Target, a YbjN domain-containing protein from Myxococcota: MSTPVLEALRELLDEDLDGVTSTPEGLRAVADARWGEVTLGIDQDEDGPDADEIALRVSAAIAPPAGAGHELLLWALSTNTQYWAVKIGLTEDGMLLVHADLDADGPEPDGLLAADVMDRVESILQLLDEDLSEWCLVHGFGTPAQRARWESRRPERALDEDDDDDEE

Starting minibinder, 74 residues: SYGGMTEAELRRMVRRNAPELLLQFKGDAEITAESMLGIAQLRGVEVEDYAEVLAELDPDLADELREVAREAAA

Predicted complex (target, then binder):
Amino acid sequence: MSTPVLEALRELLDEDLDGVTSTPEGLRAVADARWGEVTLGIDQDEDGPDADEIALRVSAAIAPPAGAGHELLLWALSTNTQYWAVKIGLTEDGMLLVHADLDADGPEPDGLLAADVMDRVESILQLLDEDLSEWCLVHGFGTPAQRARWESRRPERALDEDDDDDEE
Amino acid sequence: SYGGMTEAELRRMVRRNAPELLLQFKGDAEITAESMLGIAQLRGVEVEDYAEVLAELDPDLADELREVAREAAA
């Protein structure tokens, strides 16, 4: 069951993040990324009733790209030195986890916290879509279908001469 | 090869991630299987060992994993 903080935060995020749902672990949403649909998580680290702060973790979990193997681990360790707020790890479920932690004054979330959450979401998606996907394409990792999907979802697929076309 | 895991550990991993990946990809077997291939390769699990465990839950998805792996090896 989601916390009161997460329920209030869900309402604040409704304009910025489509399809946010509550689960026993926290908030979940699906982003449409070059990886396909990526599940985002927003979880609260509860400190009990005597804490007047909000502690959140924003995360995305994806399966490792095919073919990368230990090269992915080296890439992740190197990449972890390049970001201040975003970290890459592995779960026991076999997933690559990209995450960022946030702290804010409580007890109620506000628009500044919601904006900070969205900044973390955007940083996580940028790492996946720009850093990891391009790294995979350059090194030839991924199945042919994965690589075709990453190629087809590049932002400049339509030779972007005019951004006001709505091709979706 | 189980990638340094016991069979029980592999089974637990697959039983936890397979439903999650299917939900994430709205039941699309090909994308789900591609994701499982990546997991197997990172963990050093032979595809057939992964597929045999997966077949206990979803034999059709296990066949898709075998097919995706075969295509990737081509």
């Amino acid at each position: 069951m989601s916390t009161p903080v997460l329920e209030a935060l869900r309402e604040l995020l409704d304009e910025d993040l489509d399809g946010v749902t509550s689960t026993p672990e926290g908030l979940r949403a699906v982003a449409d990324a070059r990886w396909g649909e990526v599940t985002l998580g927003i979880d609260q680290d509860e400190d009990g009733p005597d804490a007047d702060e909000i502690a959140l973790r924003v995360s995305a979990a994806i399966a490792p790209p095919a073919g990368a193997g230990h090269e992915l681990l080296l890439w992740a360790l190197s990449t972890n030195t390049q970001y201040w707020a975003v970290k890459i790890g592995l779960t026991e479920d076999g997933m690559l986890l990209v995450h960022a932690d946030l702290d804010a004054d409580g007890p109620e979330p506000d628009g500044l916290l919601a904006a900070d959450v969205m900044d973390r979401v955007e940083s996580i998606l940028q790492l996946l879509d720009e850093d990891l996907s391009e790294w995979c394409l350059v090194h030839g990792f991924g199945t042919p279908a994965q690589r075709a999907r990453w190629e087809s979802r590049r932002p400049e697929r339509a030779l972007d001469e005019d951004d006001d076309d709505d091709e979706e | 090869s189980y990638g340094g895991m016991t069979e029980a550990e592999l089974r637990r991993m697959v039983r936890r991630n397979a439903p999650e990946l299917l939900l994430q990809f709205k039941g699309d077997a090909e994308i789900t299987a591609e994701s499982m291939l990546g997991i197997a390769q990172l963990r050093g699990v032979e595809v057939e060992d992964y597929a045999e465990v997966l077949a206990e839950l979803d034999p059709d998805l296990a066949d898709e994993l075998r097919e995706v792996a075969r295509e990737a090896a081509a």

The target's site combined a largely nonpolar stretch from Ala61 to Leu73, an acidic loop carrying Glu92 and Asp93, and flanking residues including Glu37, Met95, Thr143 and Arg149. The binder's first helix faced the acidic loop, Met95 and Glu37, while its second lay along the nonpolar stretch and reached Thr143. All structures and binding effects here were computed, not measured.

## Candidate 1: positions 20 and 42

Relative to the starting design, Glu20 to Phe with Leu42 to Val made the predicted interaction stronger. In the second helix, Val42 kept leucine's contacts with target Pro64, Gly69, Leu72, Leu73 and Leu90, while neither side chain at position 20 touched the target steadily. The contacts did not explain the gain. Both changes entered the running best.

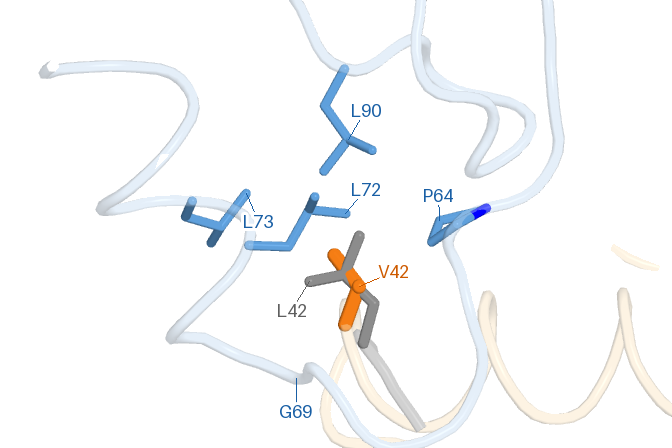
Leu42 to Val near target Pro64, Leu72, Leu73 and Leu90, with the old side chain gray, the new one orange and target residues blue. Only one of the repeated predictions is pictured each time, with dashes for its possible hydrogen bonds; a bond that most other predictions lack is treated as absent in the text.

## Candidate 2: positions 13 and 37

The variant with Met13 to Ile and Leu37 to Arg was predicted to be a greatly impaired binder. Met13 had rested against target Asp93, and Leu37 against target Ala66. No reliable binding arrangement emerged, so the cause was unclear, though a charged arginine may have suited the nonpolar alanine poorly.

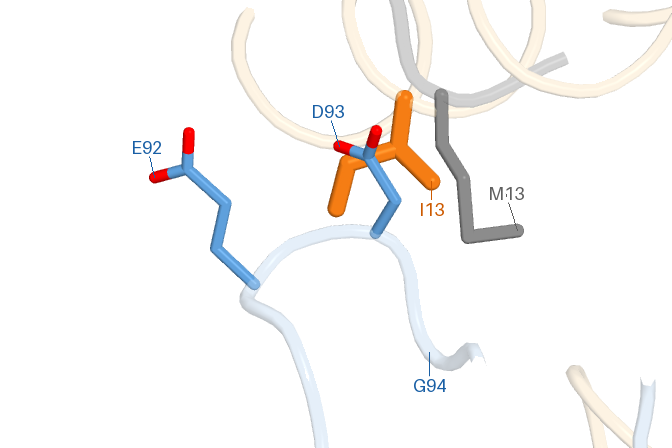
Met13 to Ile beside target Glu92, Asp93 and Gly94.

## Candidate 3: positions 13 and 34

Versus the running best, Met13 to Leu with Glu34 to Ile was predicted to bind worse. Leu13 left target Asp93 and only grazed Glu92. Ile34 still touched target Thr143 but, lacking a polar group, lost glutamate's hydrogen bond to it, along with the contact with Gln146. Either change could have been responsible.

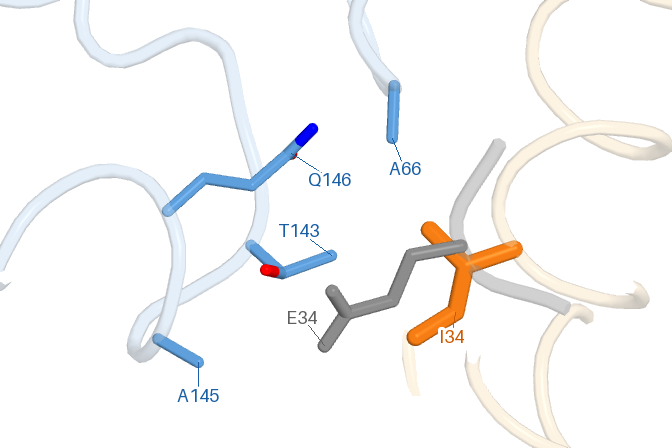
Glu34 to Ile near target Thr143, Ala145 and Gln146.

## Candidate 4: positions 16 and 71

Arg16 to Asn with Glu71 to Arg was predicted to be about neutral for binding. Asn16 stayed against target Asp93, replacing arginine's salt bridge with a hydrogen bond, which suggested that a neutral polar partner could serve there. Position 71, in the fourth helix, made no lasting contact in either form. Neither change was kept.

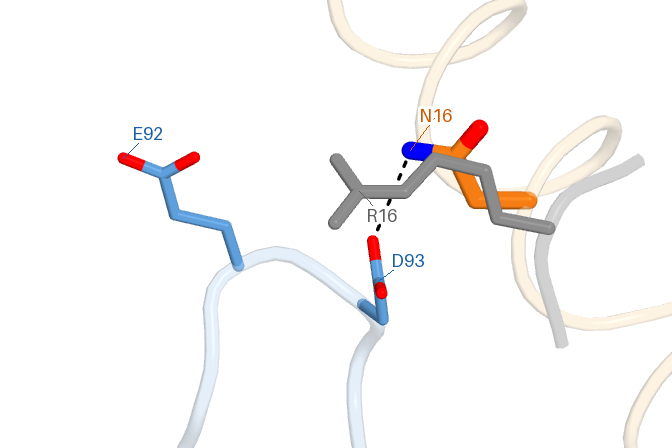
Arg16 to Asn beside target Glu92 and Asp93.

## Candidate 5: positions 21 and 39

The computed verdict on Leu21 to Gly with Ile39 to Ala was sharply reduced binding. Leu21 had covered target Met95, and Ile39 had nestled against target Ala63, Pro64 and Gly94. The variant could not be placed with confidence. Removing nonpolar bulk from both helices was a plausible cause, and glycine may also have loosened the first helix.

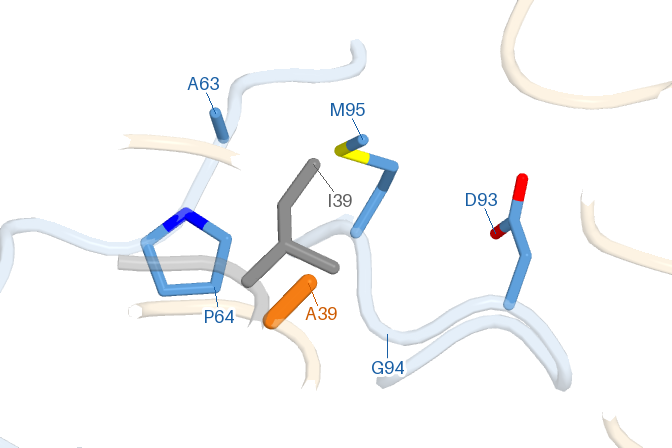
Ile39 to Ala near target Ala63, Pro64, Gly94 and Met95.

## Candidate 6: positions 34 and 68

Glu34 to Lys with Val68 to Ala made the predicted interaction much weaker than that of the running best. Glu34 had hydrogen-bonded to target Thr143, which Val68 only brushed, and the modelled complex was now too uncertain to read. Lysine cannot accept a hydrogen bond as glutamate does, and its charge may have been unwelcome near target Arg149.

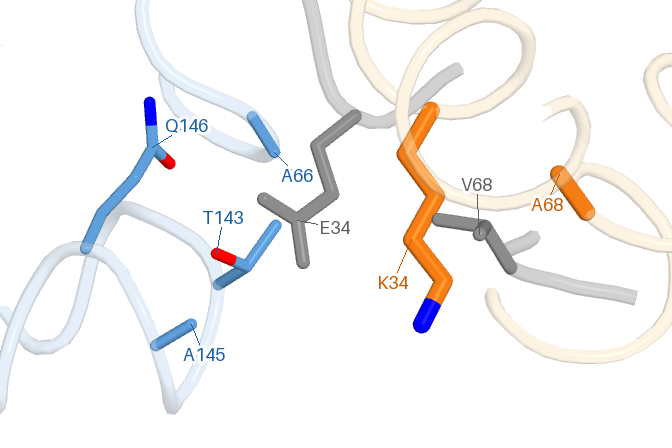
Glu34 to Lys and Val68 to Ala near target Thr143, Ala145 and Gln146.

## Candidate 7: position 38

The Gly38 to Asn variant was predicted to be a severely impaired binder. Gly38 had lightly touched target Pro64, Pro65 and Ala66, and with asparagine no dependable placement was found. This single change suggested that the second helix passed too close to the target's loop to leave room for that side chain.

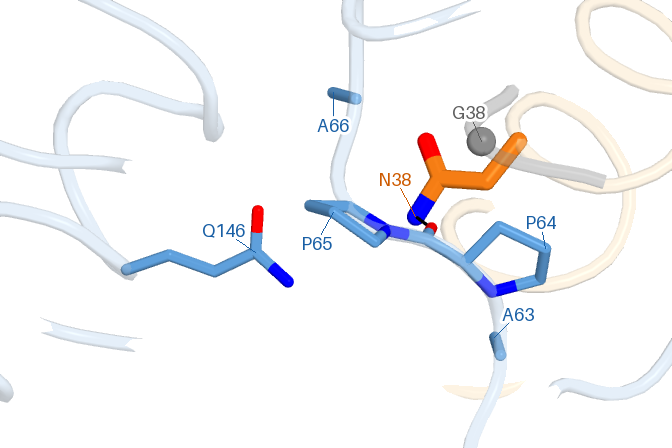
Gly38 to Asn beside target Pro64, Pro65 and Ala66.

## Candidate 8: position 39

Versus the running best, Ile39 to Met was expected to bind worse. Methionine kept the contacts with target Ala63, Pro64 and Gly94 and added Met95, and binder Arg43 gained a backbone partner in target Glu92. However, the first helix lost packing from Arg16 to Asp93 and from Leu21 to Met95, plus Gln24's hydrogen bond to the backbone of target Glu37. The longer side chain probably disturbed how its neighbours sat.

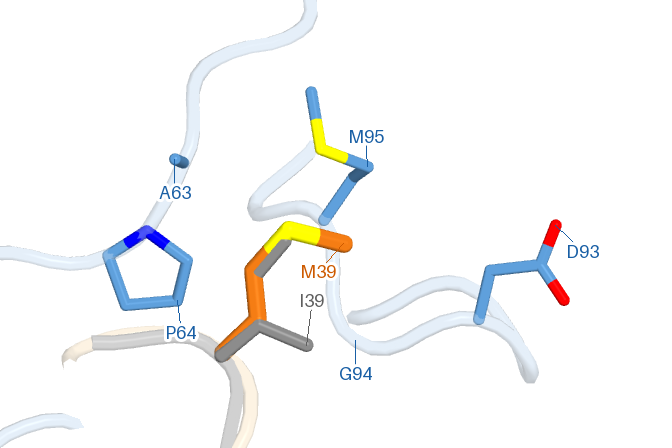
Ile39 to Met near target Ala63, Pro64, Gly94 and Met95.

## Candidate 9: positions 24 and 34

Gln24 to Glu with Glu34 to Ile was predicted to be detrimental to binding. Gln24 had donated a hydrogen bond to the backbone of target Glu37. Glutamate, unable to donate and carrying the same charge as Glu37, only skimmed that strand. Ile34 again lacked the bond to target Thr143, so each change removed a polar link.

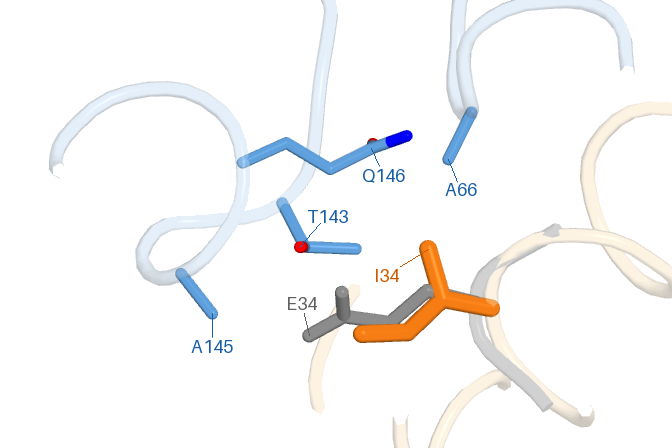
Glu34 to Ile near target Ala66, Thr143 and Gln146.

## Candidate 10: positions 37 and 42

The predicted verdict on Leu37 to Tyr with Val42 to His was reduced binding. Leu37 had lain against target Ala66, and Val42 in the patch around target Pro64 and Leu90. No trustworthy arrangement resulted, but two bulky rings with polar groups may have fitted these nonpolar surfaces badly.

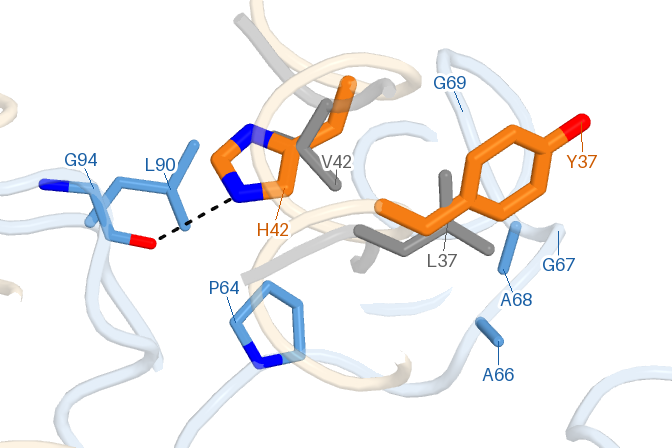
Leu37 to Tyr and Val42 to His near target Pro64, Ala66, Gly69 and Leu90.

## Candidate 11: position 31

Relative to the running best, Ile31 to Lys made the predicted interaction stronger. Isoleucine had scarcely reached target Arg149, whereas lysine lay against target Glu37 and formed a salt bridge, which binder Lys26 gave up. Phe20 gained contact with target Ala61, and Gln24 moved its hydrogen bond to the backbone of target Thr39. The charge pairing or this resettling could have supplied the gain. Lys31 was carried forward.

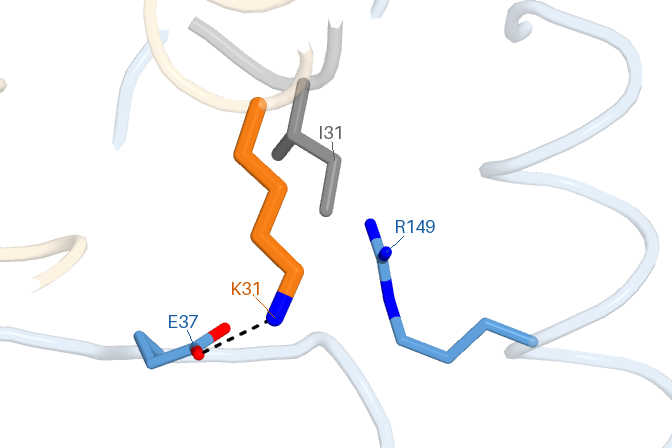
Ile31 to Lys with target Glu37 and Arg149.

## Candidate 12: positions 12 and 68

The variant with Arg12 to Asn and Val68 to Asn was predicted to be an impaired binder. Short, neutral Asn12 lost arginine's salt bridge with target Glu92, and position 68 had no persistent contact before or after. The missing bridge was the likelier cause, although an effect of Asn68 on the fold remained possible.

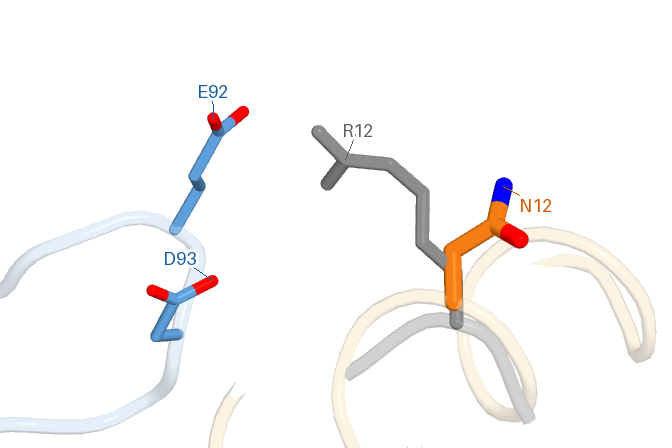
Arg12 to Asn near target Glu92 and Asp93.

## Candidate 13: positions 25 and 42

Versus the running best, Phe25 to Asn with Val42 to Ala was predicted to bind better. Asn25 only grazed target Glu37, where phenylalanine had packed, and Ala42 retained just target Pro64 from valine's patch. Gln24 exchanged the target's Thr39 backbone for that of Ala61, while Phe20 left Ala61 and Lys31 stopped packing against Glu37. The contacts offered no clear explanation, though smaller side chains may have let the helices settle differently. Both changes were kept.

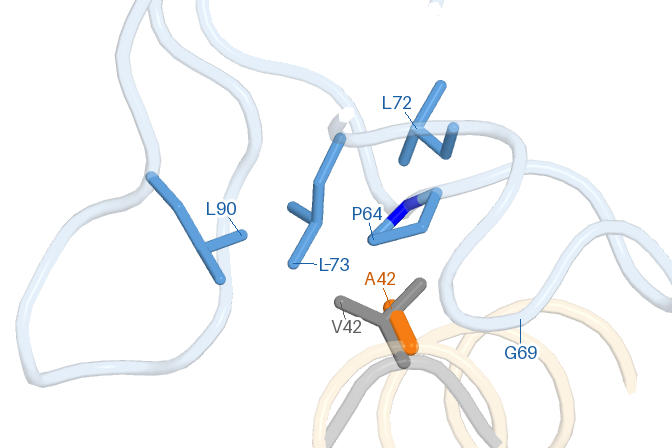
Val42 to Ala near target Pro64, Leu72, Leu73 and Leu90.

## Candidate 14: positions 21 and 43

Leu21 to Ile with Arg43 to Trp was predicted to be detrimental to binding. Ile21 still met target Met95. Trp43 kept contact with target Leu90 and added Gly94, but lost arginine's hydrogen bond to the Thr91 backbone. Losing that bond, or a positive charge near the acidic loop, may have outweighed new contacts from binder Asn17 and Ala42.

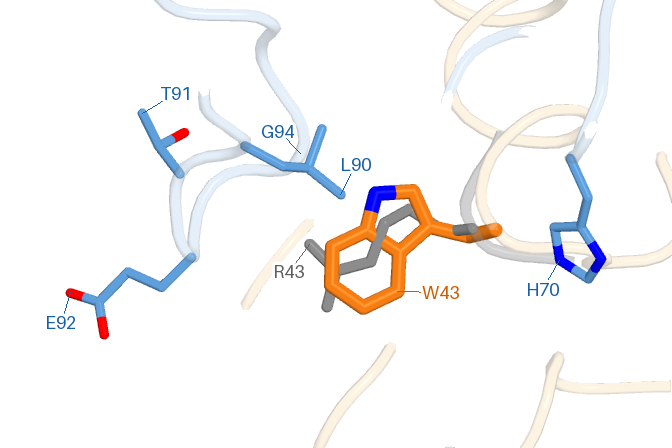
Arg43 to Trp near target Leu90, Thr91 and Gly94.

## Candidate 15: positions 20 and 34

The computed verdict on Phe20 to Leu with Glu34 to Arg was greatly reduced binding. Phe20 had by now settled against target Thr39 and Met95, whereas leucine merely brushed Asp93. Arg34 touched target Thr143 without the hydrogen bond. The links from binder Arg12 to target Glu92 and binder Leu37 to target Ala66 also vanished, suggesting that both helices had shifted.

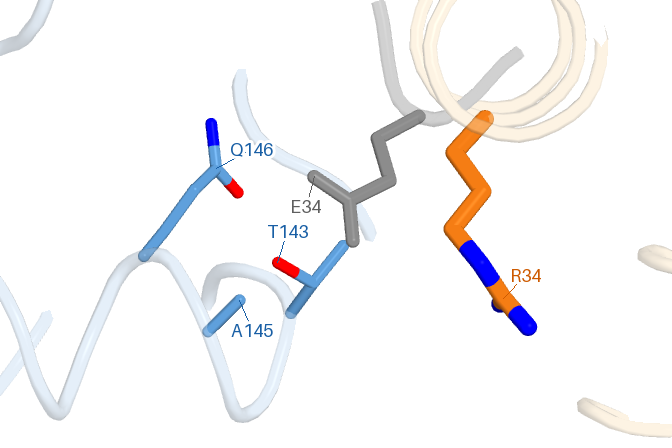
Glu34 to Arg near target Thr143, Ala145 and Gln146.

## Candidate 16: positions 13 and 43

Relative to the running best, Met13 to Arg with Arg43 to Tyr made the predicted interaction much weaker. Arg13 left target Asp93 for Glu92, bonding to its backbone. Tyr43 hydrogen-bonded to the target backbone at Thr91, Glu92 and Gly94 but lost Leu90. The added bonds apparently did not make up for what methionine and arginine had provided, though the contacts hardly explained so large a drop.

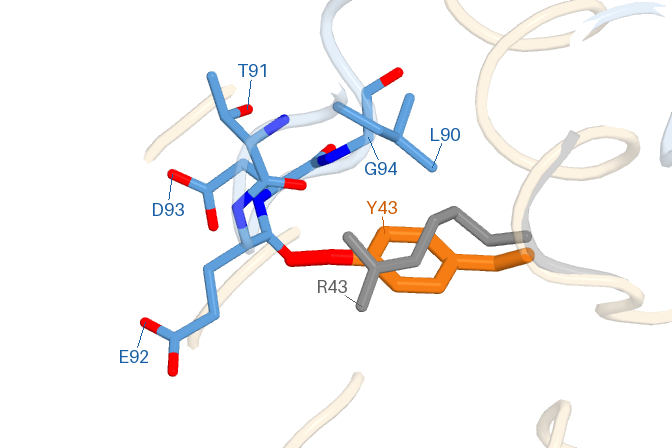
Arg43 to Tyr beside target Leu90, Thr91, Glu92 and Gly94.

## What the predictions favored

The best design was candidate 13, which carried Phe20, Asn25, Lys31 and Ala42 and was predicted to bind far better than the start, with a confidently modelled interface.

Final sequence: SYGGMTEAELRRMVRRNAPFLLLQNKGDAEKTAESMLGIAQARGVEVEDYAEVLAELDPDLADELREVAREAAA

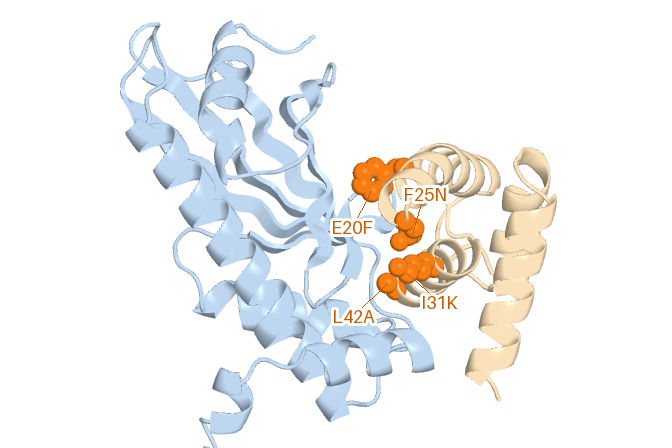
The final complex, with the target pale blue, the binder pale orange and side chains that differ from the start as orange spheres.

On the first helix, the predictions favored Arg12 opposite target Glu92, and Met13 with polar residues at 16 and 17 around target Asp93. Nonpolar Phe20 and Leu21 covered target Met95, while Gln24 bonded to target Thr39 and Ala61.

On the second helix, they favored Glu34 for its bond to target Thr143, then Leu37, Gly38 and Ile39 for a close fit to the target's Ala63 to Ala66 loop. A small nonpolar residue suited position 42, and Arg43 linked to target Leu90 and Thr91. Lysine was favored at 31, although it ended near like-charged target Arg149, so its salt bridge was not a lasting explanation.

The clearest things to avoid were added bulk at 38 and a longer side chain at 39, each tested alone. Replacing Met13, Leu21, Glu34, Leu37 or Arg43 always accompanied weaker predicted binding, but only in paired changes, so those preferences were less certain.